Mutating a minibinder against an archaeal PH domain protein

The target is an archaeal protein containing a bacterial pleckstrin homology (PH) domain. Its binding site consists mostly of loops and strands, which offer exposed backbone, hydrophobic side chains and a few charges.

Target sequence: MDMGFFSKNDIRMEEDAFIFKSKYFSYEIPYTDIKDVKLRDDIDLGRMITGTSGALSHYGNFKNDDYGSYDVIFHVTAKLLIVLEFGEEKHVVFNMGNVESTKDFYKKLKGKARLL

Starting minibinder, 69 residues: DDDEDIYLSEEEYEEVERAYLAYLRRLARERGVTGSPHAAIAPDGRYTLSAYRRVLREFLRRWRAAKAA

The two are predicted to dock like this:
């Protein structure tokens, strides 16, 4: 896994909020604002509005027909994405760089958001 | 398999990232795609994670074979 990916982006769970930060956006999402958390093994990425799309990593603002404008932090080495819906139809999409870590993060996040 | 993680060693990572981006840029030129070279993967269709990974897997297979030669 690219260590620079994590040093440039911040994805973690704090006591009361999910932290989702990049140089292009900064979110601190209280768990009570999370409406849904889904696993997807594929999405139509659409187009990048602002951000960095390297050969292997993507982070920034994207737009597609399914989510409208949305923000991402993911690595293409894993075919698994977490799609988080919060607030008023807002979405962020991410993974943890491998399938196992992504599944583990998903389960913990759903638990904290109480979306069983 | 297409669902498995794609493993890259620390030694491979920077070189593969550079080489794959160069490959996508060349593919974009060959296919007449303007804008992001990533669109060359699906010039008339949906740019999906699956499509991107399929092209990456094939590139990586060839790149590794060339390095072993």

At the start, the binder's third helix lies against target V76, K79 and L81, the loop before it follows target I43 to L45, and its first helix meets target A55 and L56. All structures and binding changes here are computed predictions, not observations. Each mutant is made from the template, meaning the best design so far.

Binder Y47, in the loop before helix 3, pairs backbones with target L45, rests against it and hydrogen bonds to target H58. Is Y47L predicted to weaken binding?

Result: No, it greatly strengthens predicted binding and enters the template. Leucine keeps only the backbone pairing, while binder Y52 now meets target L45 and binder R53 settles against target V76. The smaller side chain may let helix 3 seat better, outweighing the lost hydrogen bond.

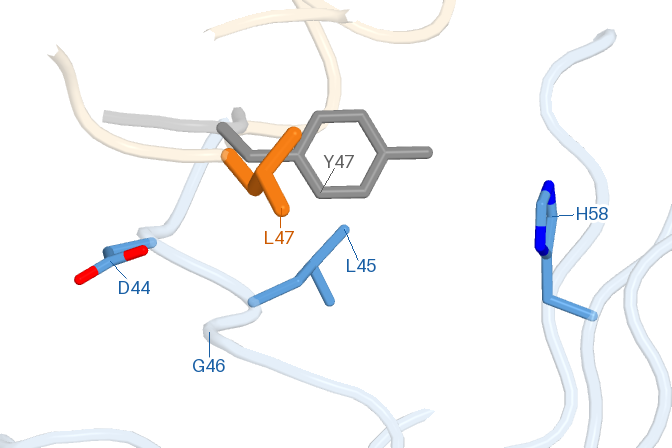
Y47L is shown with the old side chain in gray, the new one in orange and target D44, L45, G46 and H58 in blue. In every panel, a dashed line is a polar contact in that particular model; the description keeps to bonds found in a majority of the models.

Binder Y20, in helix 1, leans on target A55. Will Y20I let the modelled binder engage the target more strongly?

Result: No, much less strongly in the model. Isoleucine still touches target A55, but binder R46 and T48 lose their packing against the target. The broad aromatic ring may help set the angle at which the binder sits.

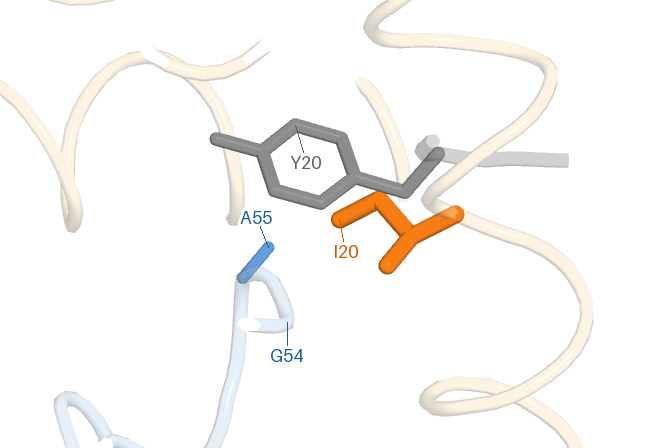
Y20I is shown beside target G54 and A55.

Binder loop residue R46 lies against target D44 and forms a salt bridge with it. Is R46N a predicted improvement over the template?

Result: No, it is on par, and the template keeps arginine. Asparagine makes no lasting target contact, which suggests that the salt bridge contributes little, as is common for charge pairs exposed to water.

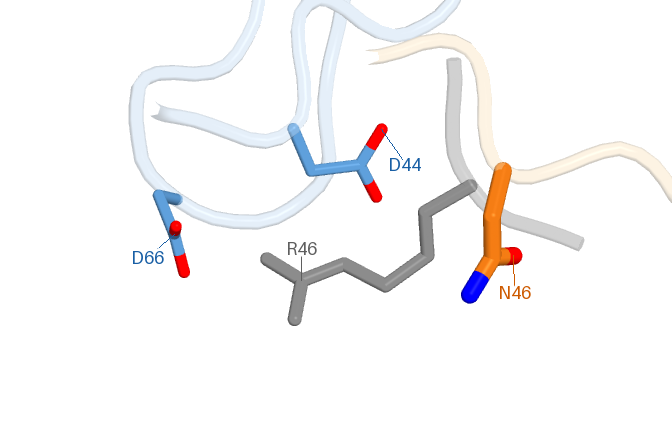
R46N is shown with target D44 and D66.

Binder L47 holds target L45 through a hydrogen bond between backbones. Is L47V expected to weaken binding?

Result: Yes, predicted binding weakens. The backbone bond survives, but binder T48 loses contact with target I43, and binder H38 with target S53. Valine branches at its beta carbon, right beside the backbone, and may alter how the loop lies.

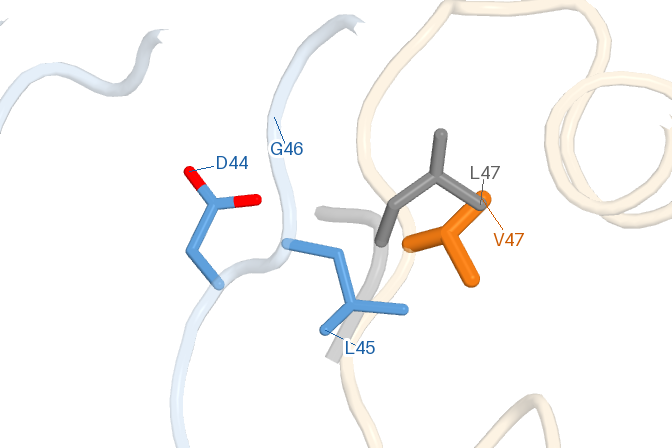
L47V is shown near target D44, L45 and G46.

Binder R53, in helix 3, hydrogen bonds to the backbone of target V76 and T77 and lies against target V76 and K79. Will R53K give stronger predicted engagement?

Result: No, far weaker, and the mutant cannot be placed reliably on the target. Lysine preserves the positive charge, so the likely loss is arginine's flat guanidinium group, which can bridge neighboring backbone carbonyls.

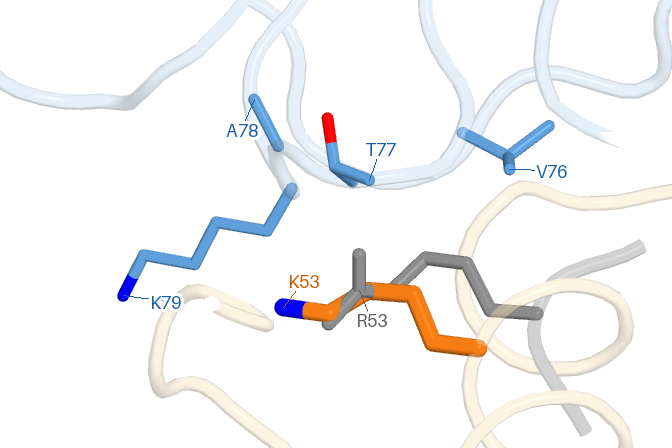
R53K is shown with target V76, T77, A78 and K79.

Binder I6, in the N-terminal loop, touches target T77 and pairs with its backbone. Is I6T a predicted improvement over the template?

Result: No, it is a step backward. Threonine only grazes target V76 and T77. The larger, nonpolar isoleucine probably helps hold this loop close enough for the backbones to pair.

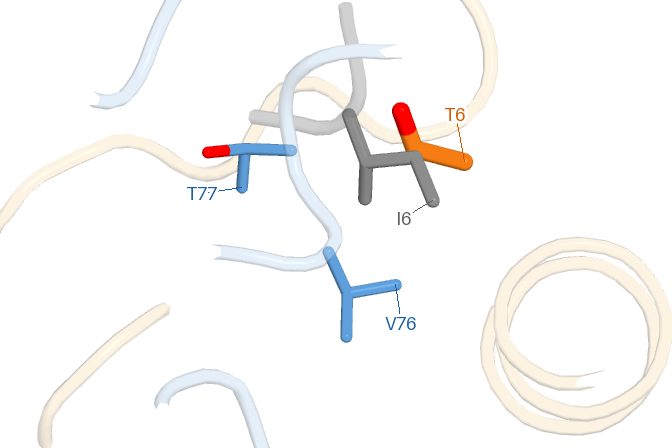
I6T is shown beside target V76 and T77.

Binder H38, in helix 2, sits against target S53 and H58. Does H38A weaken computed binding?

Result: Yes, it does. Alanine hardly reaches either residue, presumably because a methyl group cannot cover the strand surface that the imidazole ring spans.

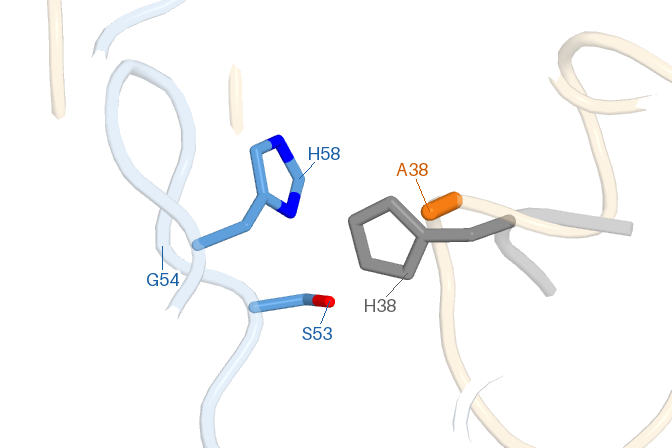
H38A is shown with target S53, G54 and H58.

Binder Y52, in helix 3, nestles among target L45, H58 and V76. Will Y52P let the modelled binder engage more strongly?

Result: No, far less strongly, and no dependable bound arrangement is predicted. Proline removes the aromatic ring and lacks the amide hydrogen used in helical bonding, so both the packing and the helix may suffer.

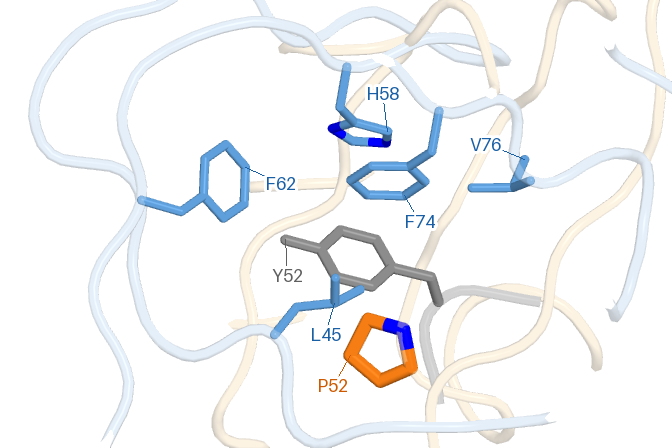
Y52P is laid onto the template's pose, with target L45, H58, F62, F74 and V76.

Binder L56, further along helix 3, only brushes target A55, L56 and V76. Is L56K a predicted improvement over the template?

Result: No, it is a large step backward, and the binder's placement becomes uncertain. Such light contacts do not explain a loss this size. Lysine may bring a charge into nonpolar surroundings or disturb the binder's own core.

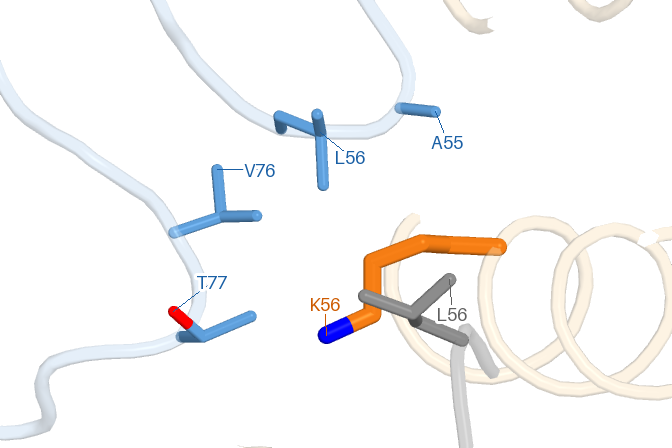
Binder mutation L56K is shown with target A55, L56, V76 and T77.

Binder L47, paired with the backbone of target L45, has the same atoms as isoleucine in a different arrangement. Is L47I predicted to weaken binding?

Result: Yes, severely. The backbone bond again persists, and binder T48 again parts from target I43. Since both valine and isoleucine fall short of leucine, beta branching seems to suit this loop poorly, although the contacts do not show why isoleucine costs more.

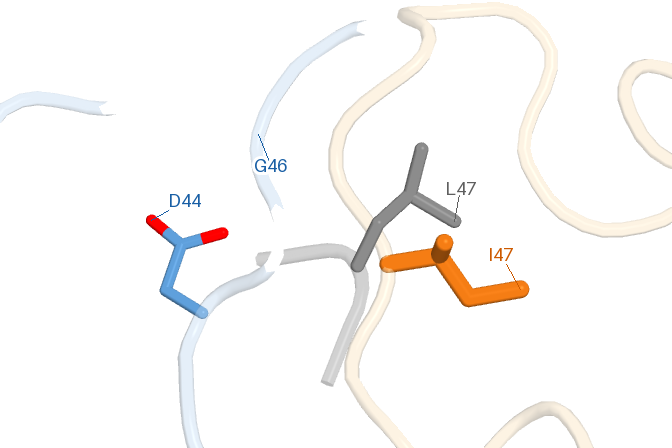
L47I is shown near target D44 and G46.

Binder S50, near the start of helix 3, hydrogen bonds to target D42 through both backbone and side chain. Will S50M give stronger predicted engagement?

Result: No, weaker. Methionine retains the backbone bond and reaches target K79, but the side-chain bond is gone. The added packing apparently cannot replace a small hydroxyl donating to the carboxylate.

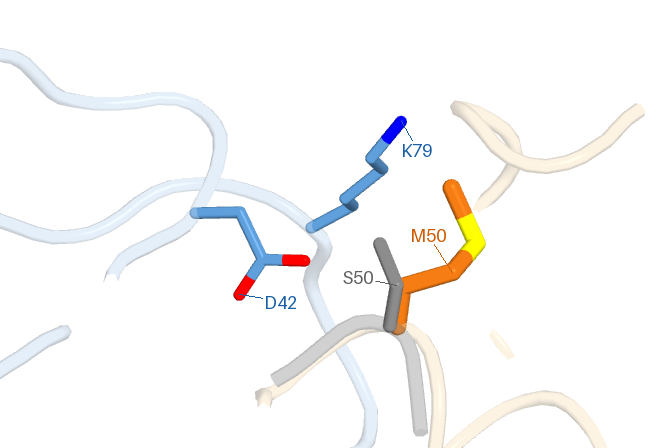
S50M is shown with target D42 and K79.

Binder L49, in helix 3, fits among target F74, V76, K79 and L81 while its backbone bonds to target D42. Is L49E a predicted improvement over the template?

Result: No, it is a major setback, with no trustworthy model of the complex. Glutamate would probably have to bury its charge in a largely hydrophobic pocket beside an acidic loop.

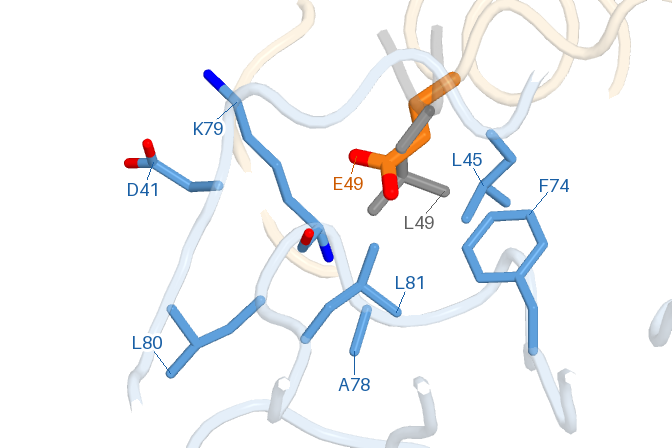
L49E is shown among target D41, L45, F74, K79 and L81.

Binder S50 offers target D42 a hydroxyl as well as its backbone, and glutamine can also donate hydrogen bonds. Does S50Q weaken computed binding?

Result: Yes, it does. Glutamine holds no stable contact with the target. Taken with S50M, this suggests that polarity alone is insufficient and that the donor must sit close to the backbone.

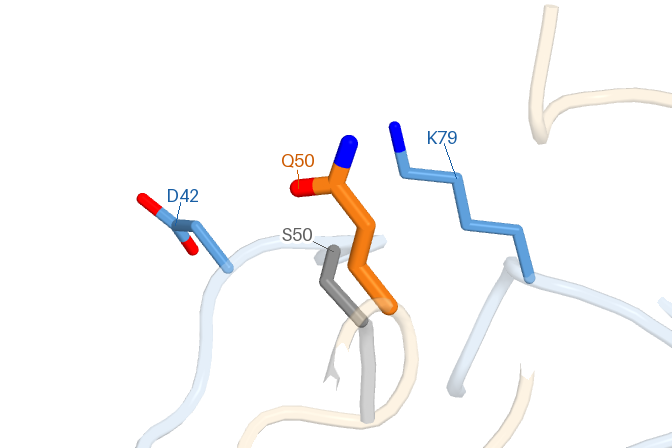
S50Q is shown beside target D42 and K79.

Binder S36, in the loop before helix 2, has no persistent target contact. Will S36N let the modelled binder engage more strongly?

Result: Yes, more strongly in the model, and S36N joins Y47L in the template. Asparagine touches target M48, and binder L49 gains a backbone pairing with target I43. The longer side chain plausibly extends the interface to a surface that serine cannot reach.

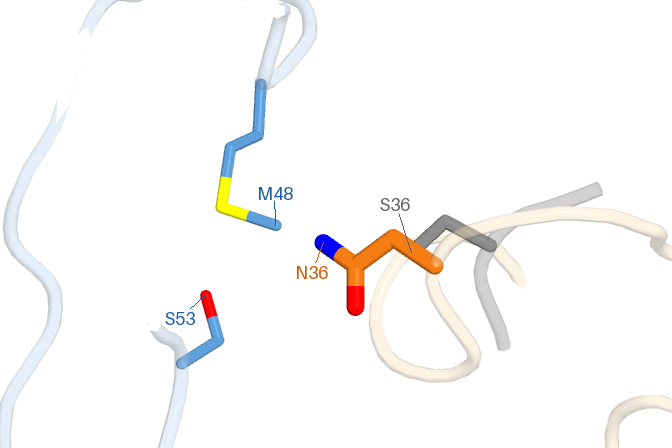
S36N is shown with target M48 and S53.

Binder L49 now bonds through its backbone to target D42 and I43, with its side chain still among target F74, V76, K79 and L81. Is L49A a predicted improvement over the template?

Result: No, it is a large step backward. Both backbone bonds remain, but of the pocket residues alanine touches only target F74. Together with L49E, this points to a need for nonpolar bulk here.

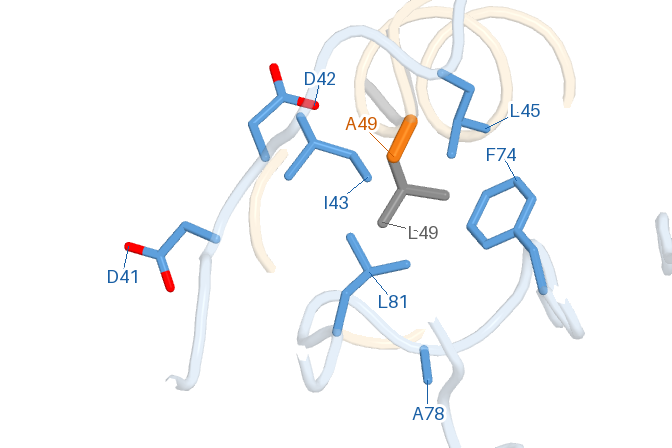
L49A is shown among target D42, I43, L45, F74 and L81.

Binder L21, in helix 1, touches target G54, while binder loop residue P43 has no regular target partner. Is L21M/P43E predicted to weaken binding?

Result: No, it strengthens predicted binding, and both mutations are kept. Binder M21 still meets target G54, which binder E17 now touches again, and binder E43 finds no steady partner. Flexible methionine may fit better over the glycine, or glutamate may change the loop, but neither is tested alone, so neither can take the credit.

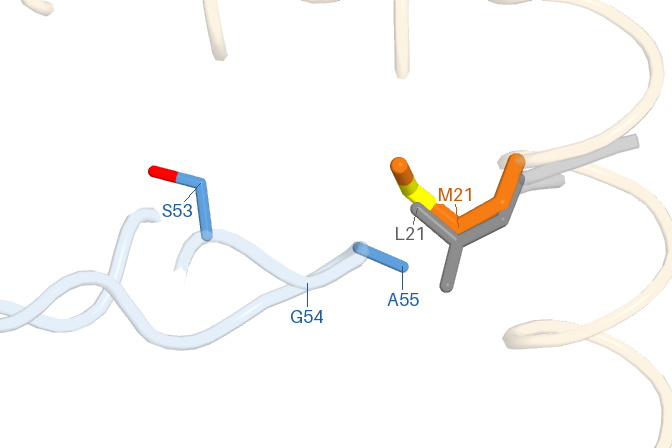
L21M is shown beside target S53, G54 and A55.

The best design overall carries L21M/S36N/P43E/Y47L and is predicted to bind far better than the starting minibinder.

Its sequence: DDDEDIYLSEEEYEEVERAYMAYLRRLARERGVTGNPHAAIAEDGRLTLSAYRRVLREFLRRWRAAKAA

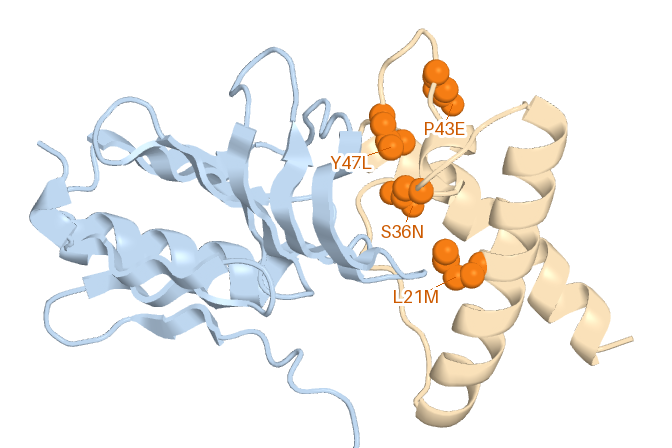
The whole final complex is shown with the target in pale blue, the binder in pale orange and the side chains that differ from the start as orange spheres.

The predictions favor a binder anchored by helix 3. It needs leucine at 49 to fill the pocket around target F74, V76 and L81, a small hydroxyl at 50 for target D42, and arginine at 53 for the backbone of target V76 and T77. Tyrosine at binder position 52 and leucine at 56 are also favored, though each is compared only with a drastic replacement.

Around that anchor, the predictions prefer leucine at binder position 47, where the loop pairs with the target's backbone. Support comes from the rings of binder Y20 and H38, nonpolar I6, and N36 reaching target M48, with binder M21 and E43 favored as a pair. The salt bridge from binder R46 appears dispensable. The changes to avoid in the binder are tyrosine or beta branching at 47, glutamate at 49, long side chains at 50, proline at 52, lysine at 53 or 56, and smaller side chains at 6, 20, 38 or 49.